Scientist: What is the target?

Colleague: A LysR substrate-binding domain-containing protein from Bradyrhizobium, possibly just one domain of it. The site combines a run of strands with neighbouring helices, mixing hydrophobic side chains with several arginines.

Scientist: Here is the target sequence: MLRDEFPGIEIRLSSDYSPVLAKALMRRRLDAAFLRPEEPKGDLRYARVRTESLIFVFPNDHRLASQTSVAPRDIANETFYLPSGSAPAVRCVVLEYFNRAGIDIKPEHEVHNVVHAISMVTSTRGVMLLPAYTKRYLPDSITTRPVQGEAPTLDLILARHKANNSPILKLLLSRLCRLAGTSS

And the starting 90-residue minibinder: PSKKEARRVMKKAAKKVLEKKDEMVAKGRREGLSKLEIRADIAAAIAMAVQEALEPLGLEPGIEIRLIEVEDGDEDAINVEVKFEDDDDN

Co-folded model of the target and the binder:
């Protein structure tokens, strides 16, 4: 039938914390979610939509601003801020990075969002390791530097339940993947 | 960020994509895309723009996505309806 050939689409969106969304997907309460990686769930299927490197962030007058790149050893004695437990994927990436480098960081405080990060870094001359997308929100008083060598990365994932065979969802995923390929 | 603030940010991001809807439809028609493919492109652009707009509010935001098949109506226009979780809170 002609009407069935061209169905319309309504998209409903709500924001939530990635672990909450993963649990809701496991219970089949939603069709899909944008997530950050954690432990894979056997009943979920994942497609990588975007990958970003982490970058070092600190004030313009920090000693490290004279360098073109920053190694993990360079921050061993610096004030360092870690993403809070509300950002477990970013937090895990940061902790694994320093662990792999053999650097035992002792963070003073945790940071919950980009605005909080700017405030803490500026007021204490601290250092953070943040996803590259944060760069466009940083004031001119803050400097970013690439990681020396291989940078840790963070993925944005589209997740769905393995039993969800929705043709509309499959089409959406293919268009998201095409969009990410053209914007990279 | 509060749910109210997140909803405001999401609505603004979606509106910006929808302001370019006619341009996206024209481009899709020139590329020979079906109506469903063009709707999916618009939906994908909305979902990505919403995700990106939420990123400064938290270090690790995510979004729930629900796709609902709806009647296309009689018009020649290509539309994607966008709704946000409408809790009873204001």
């Amino acid at each position: 039938m002609l009407r069935d050939e061209f169905p319309g689409i309504e998209i409903r969106l709500s924001s939530d914390y990635s672990p909450v969304l993963a649990k809701a997907l496991m219970r089949r309460r939603l069709d899909a979610a944008f997530l950050r990686p954690e432990e894979p769930k056997g009943d979920l299927r994942y497609a990588r939509v975007r990958t970003e490197s982490l970058i070092f962030v600190f004030p313009n007058d920090h000693r490290l601003a004279s360098q073109t790149s920053v190694a993990p050893r360079d921050i061993a004695n610096e004030t360092f801020y870690l993403p809070s437990g509300s950002a477990p994927a970013v937090r895990c990436v940061v902790l694994e990075y320093f662990n792999r480098a053999g650097i035992d960081i002792k963070p003073e405080h945790e940071v919950h969002n980009v605005v909080h990060a700017i405030s803490m870094v500026t007021s204490t001359r601290g250092v953070m390791l943040l996803p590259a997308y944060t760069k466009r929100y940083l004031p001119d008083s803050i400097t970013t530097r690439p990681v020396q060598g291989e940078a840790p990365t963070l993925d944005l994932i589209l997740a769905r339940h393995k039993a969800n065979n929705s043709p509309i969802l499959k089409l959406l995923l293919s268009r998201l993947c095409r969009l990410a390929g053209t914007s990279s | 960020p509060s749910k109210k603030e997140a909803r405001r940010v999401m609505k603004k991001a979606a509106k910006k994509v929808l302001e370019k809807k006619d341009e996206m439809v024209a481009k899709g028609r020139r590329e020979g895309l079906s109506k469903l493919e063009i709707r999916a492109d618009i939906a994908a652009a909305i979902a990505m723009a919403v995700q990106e707009a939420l990123e400064p509010l938290g270090l690790e935001p995510g979004i729930e996505i629900r796709l609902i098949e709806v009647e296309d109506g009689d018009e020649d226009a290509i539309n994607v309806e966008v709704k946000f979780e409408d809790d009873d809170d204001n």

How do they fit together?

Colleague: The binder's two strands pair with the target's strand around I11 and L13, and its second helix lies against target L171, R175 and L176. All structures and outcomes here are computational predictions about the interface, not measurements.

Scientist: The first variant combines M48F, in the binder's second helix, with P61L, in its first strand. What happens?

Colleague: Predicted affinity increases. M48 rests on target L156, whereas F48 reaches V49 and A180. P61 only grazes target D16, while leucine lies along S15, D16 and Y17. Replacing proline also frees a backbone NH, which may suit a strand. Neither change can be credited alone, and both carry forward into the best design so far.

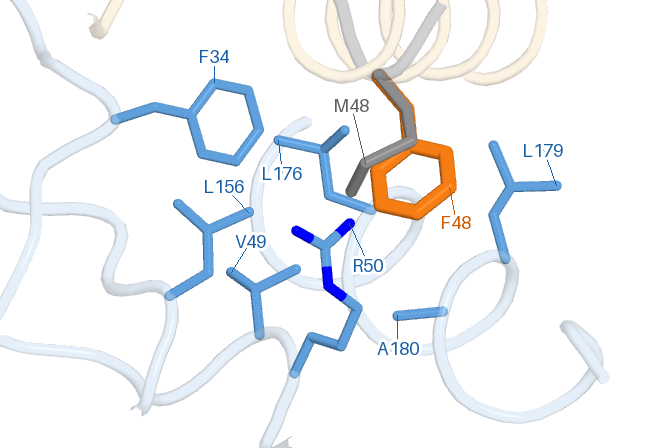
M48F near target V49, L156 and A180, with the old side chain gray, the new one orange and target residues blue. In every panel, a dashed line is a polar contact in that particular model; the text goes by what most predictions agree on, which may be fewer bonds.

Scientist: What about adding L36W in the second helix and L67F in the first strand?

Colleague: The pair is predicted to be neutral, so neither stays. W36 trades target F6 and L171 for L2, P7 and a hydrogen bond to the R3 backbone. F67 keeps leucine's hydrophobic partners, target I11, I168, L169 and L172, and adds I9. The rings seem to fit without offering a net advantage.

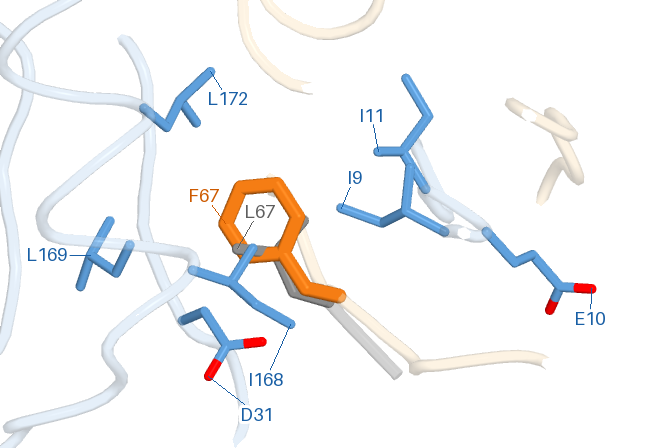
L67F among target I9, I11, I168, L169 and L172.

Scientist: And M10Y in the first helix, with E69V in a loop?

Colleague: The modelled interface deteriorates sharply, and both are dropped. Y10 hydrogen-bonds to target S15 but gives up methionine's packing on S14. Position 69 touches target P7 either way, while binder V70 loses target I9. A rigid ring may fit worse than flexible methionine, but these small differences don't explain so large a decline.

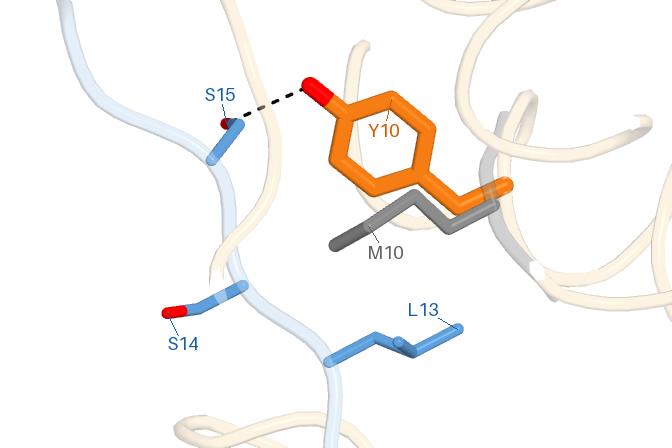
M10Y beside target L13, S14 and S15.

Scientist: How does E60D, in the first strand, fare?

Colleague: Predicted affinity holds steady, so glutamate remains. Aspartate preserves the backbone bonds to target S18 and the contacts with R36, A87, P88 and A89, giving up the packing on V90. The shorter acid apparently does much the same job.

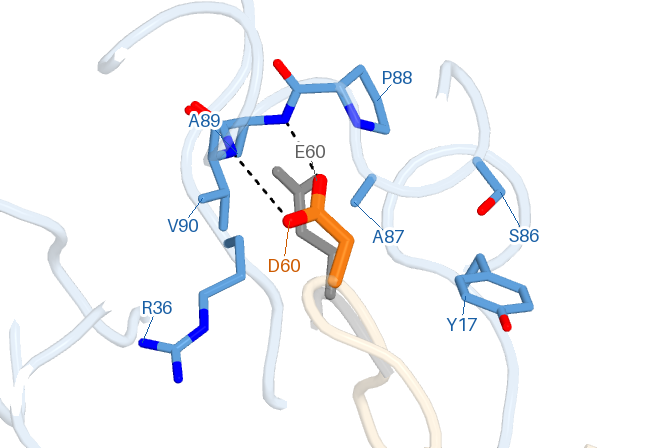
E60D near target R36, A87, P88, A89 and V90.

Scientist: What does A45M do in the second helix?

Colleague: It makes no real difference in silico and isn't kept. Methionine settles against target L179, which alanine hardly reaches, but binder P56 loses target V114. An added hydrophobic contact need not improve the interface as a whole.

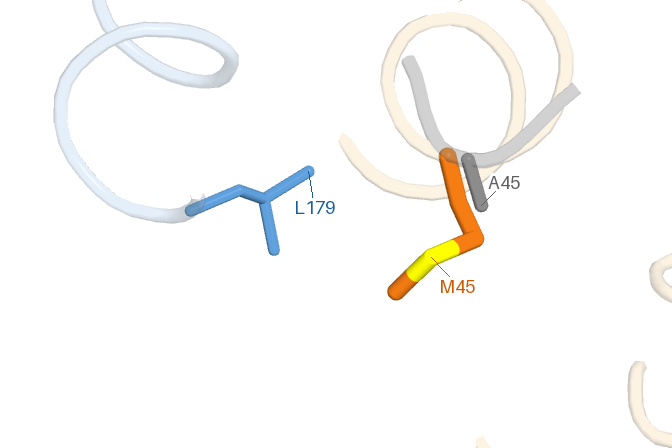
A45M next to target L179.

Scientist: Suppose we pair S34T, in a loop, with K83R, in the second strand.

Colleague: Binding is predicted to stay about the same, and neither is adopted. Position 34 has no lasting target contact with either residue. Arginine retains lysine's salt bridge to target E10 and its backbone bonds to I11 and L13. It also leans on target R12, but the like charges remain close, so the electrostatics probably change little.

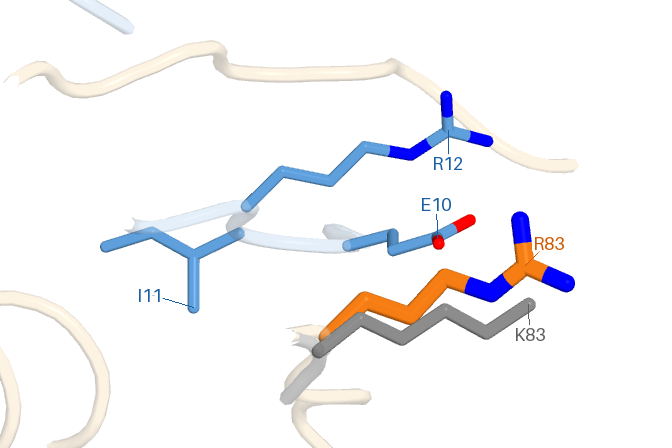
K83R with target E10, I11 and R12.

Scientist: How about E55I in the second helix, together with E60D?

Colleague: This variant is level with the best design so far in silico, so it is set aside. Isoleucine forfeits glutamate's salt bridges to target R36 and R50, keeps Y133 and adds Y137. D60 again holds on to target S18. Hydrophobic packing, or a new bridge from binder E37 to target R175, may make up for the lost charge pairs.

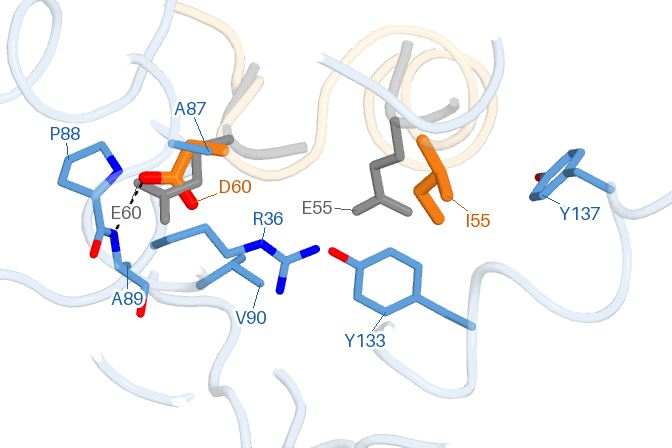
E55I and E60D with target R36, A87, P88, A89, Y133 and Y137.

Scientist: And E37A, early in the second helix?

Colleague: It is predicted to be neutral, and E37 stays. Glutamate packs against target L171, while alanine scarcely brushes it, which suggests that this contact contributes little.

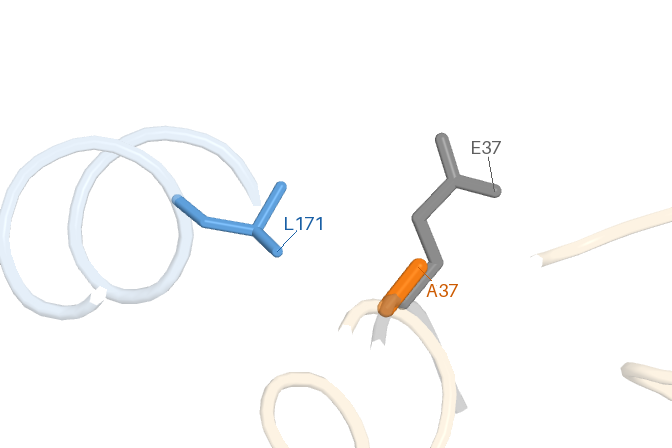
E37A beside target L171.

Scientist: What comes of I63Y in the first strand, with E85Y just after the second?

Colleague: Together they are predicted to impair binding severely, and both are discarded. Y63 keeps target F34 and adds L13, while Y85 spreads from target S14 onto R12 and L13. Meanwhile, binder V50 loses target L13 and binder Q51 loses F34. The rings may crowd the second helix away from these residues, though neither change is isolated.

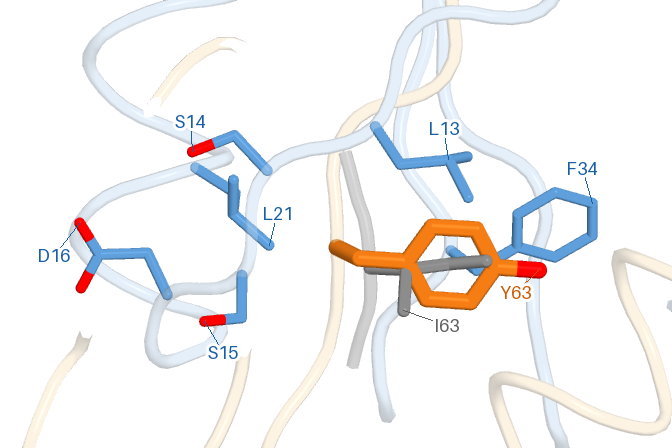
I63Y near target L13, S14, S15 and F34.

Scientist: What if E60D comes with E64R, also in the first strand?

Colleague: Predicted affinity barely moves, so the best design so far stands. D60 keeps its backbone bonds to target S18 but loses A89 and V90. R64 retains glutamate's backbone bond to target S14, forms a salt bridge with D16 and reaches L21. However, binder K83 loses its bridge to target E10, so gains and losses may cancel.

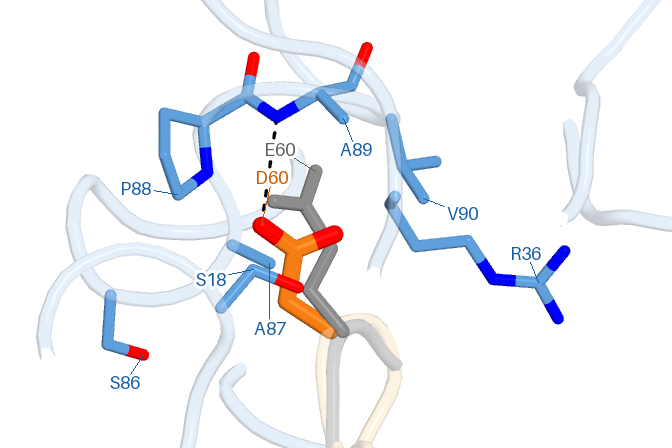
E60D with target S18, R36, A87 and P88.

Scientist: Take K3V in the first helix and A47Y in the second.

Colleague: That variant underperforms by a wide margin in silico and goes no further. Valine loses lysine's salt bridge to target D16 and its hydrogen bond to the S15 backbone. A47 only skims target I11 and F34, whereas tyrosine presses on I11, L13 and L172, and binder I65 loses I11 and L13. The ring plausibly displaces existing packing, but the lost lysine could matter too.

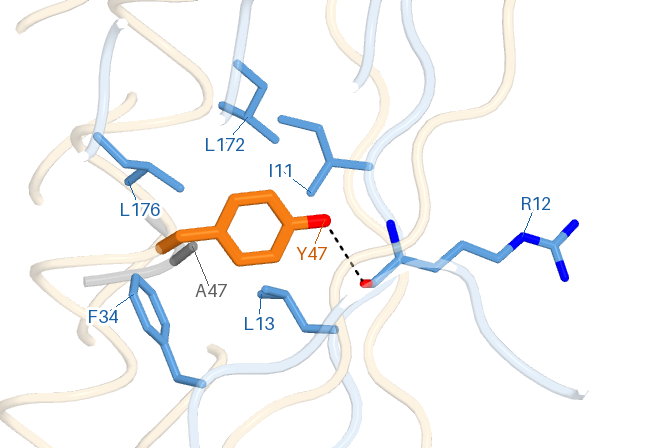
A47Y among target I11, R12, L13, F34 and L172.

Scientist: Does L33F, in the loop between the helices, alter anything?

Colleague: The modelled interface is no better or worse, so leucine stays. Both side chains make only glancing contact with target R175. Binder E37 gains a salt bridge to that arginine, without evident benefit.

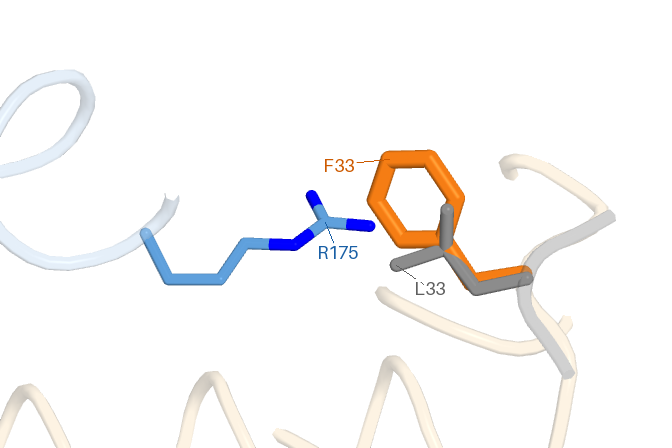
L33F near target R175.

Scientist: And reversing a charge in the first helix, with K27E?

Colleague: That is predicted to leave binding essentially unchanged, and it isn't retained. Lysine sits near target R178, a like charge. Glutamate removes that pairing but forms no stable contact of its own, so any repulsion was probably weak.

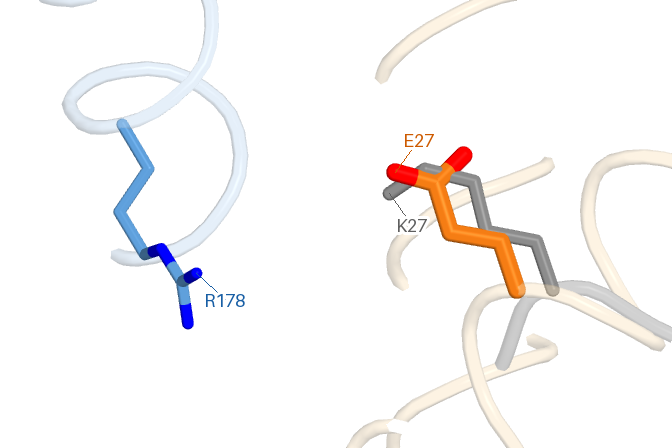
K27E near target R178.

Scientist: What about E60Q in the first strand?

Colleague: It is predicted to improve binding, and it joins the best design so far. The pose shifts. E60 lies against target R36 and the A87 to V90 stretch, whereas Q60 packs on F34 and L35, hydrogen-bonds to S18 and pairs its backbone with D16.

The strand's pairing slides by two residues, so binder L61 now meets target F34, and binder I65 takes over the patch around I168, L169 and L172. Binder A43 and I46 also gain target I11. Since aspartate keeps roughly the old placement, losing the charge may be what favors this more hydrophobic setting.

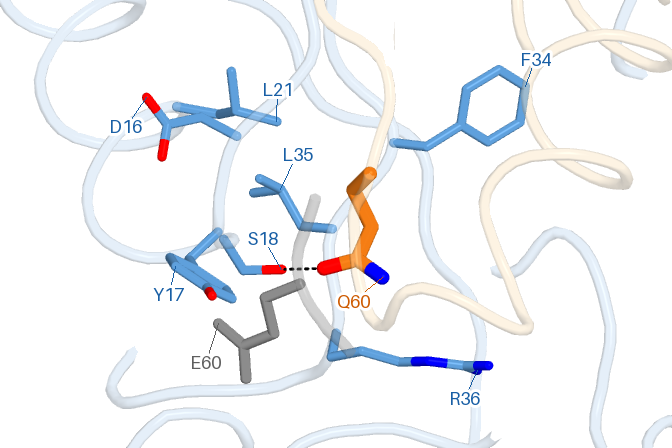
E60Q with target D16, S18, F34, L35 and R36, the old binder laid onto the new pose.

Scientist: How does the loop change E75D fare on that design?

Colleague: Predicted affinity is about the same, so E75 remains. Glutamate just brushes target R3, and the shorter aspartate has no persistent partner. The position seems peripheral.

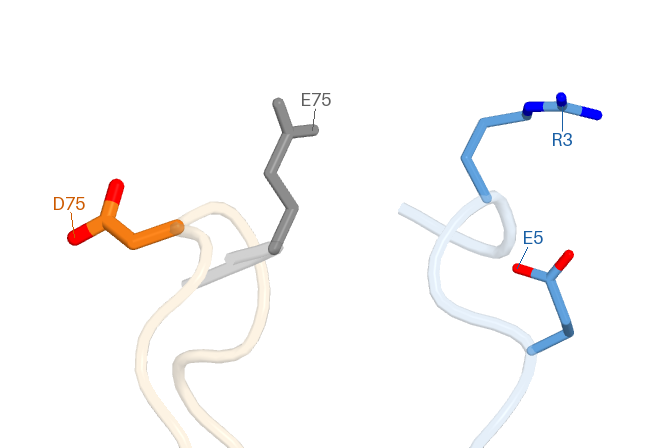
E75D near target R3 and E5.

Scientist: And I42T, in the second helix?

Colleague: It too is predicted to be neutral and is left out. Neither isoleucine nor threonine touches the target consistently, which probably explains why a polar substitution is tolerated.

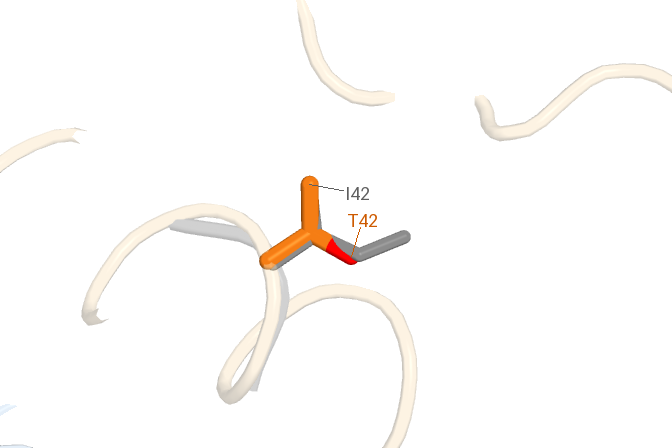
I42T, with no target residue close enough to be drawn.

Scientist: So which design is best overall?

Colleague: The one carrying M48F, P61L and E60Q, which far outperforms the starting design in silico and has a confidently predicted interface. Its sequence is: PSKKEARRVMKKAAKKVLEKKDEMVAKGRREGLSKLEIRADIAAAIAFAVQEALEPLGLQLGIEIRLIEVEDGDEDAINVEVKFEDDDDN

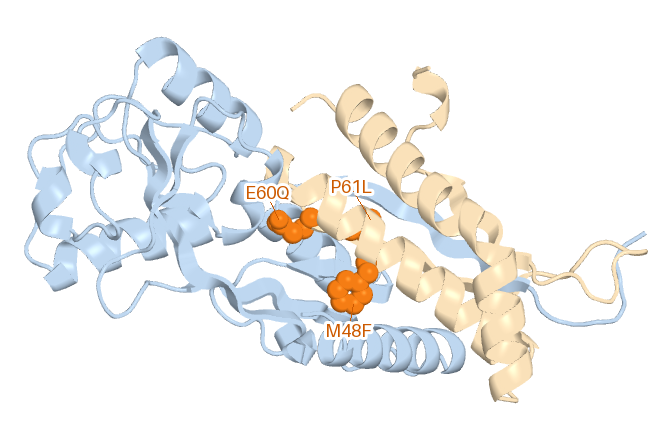
The final complex, with the target pale blue, the binder pale orange and the side chains that differ from the start as orange spheres.

Scientist: What does this target want from a binder?

Colleague: The predictions favor backbone pairing along target G8 to D16, supported by hydrophobic side chains. Binder L61, I63 and I65 cover target L13, F34 and the patch around I168 and L172, while V82 and F84 add packing on L13. From the second helix, F48 rests on target L179 and A180, although its benefit is only seen together with L61. At position 60, neutral, polar glutamine is preferred to either acid.

Around that core, binder K3 pairs with target D16, R66 and K83 with E10, and E37 and D41 with R175. Still, extra salt bridges or peripheral contacts bring no dependable predicted gain.

The predictions mainly warn against bulk where packing is already close. Variants with tyrosine at binder position 10, at 47, or at 63 and 85 all fare much worse in silico, though each involves paired changes, so no single substitution can be blamed.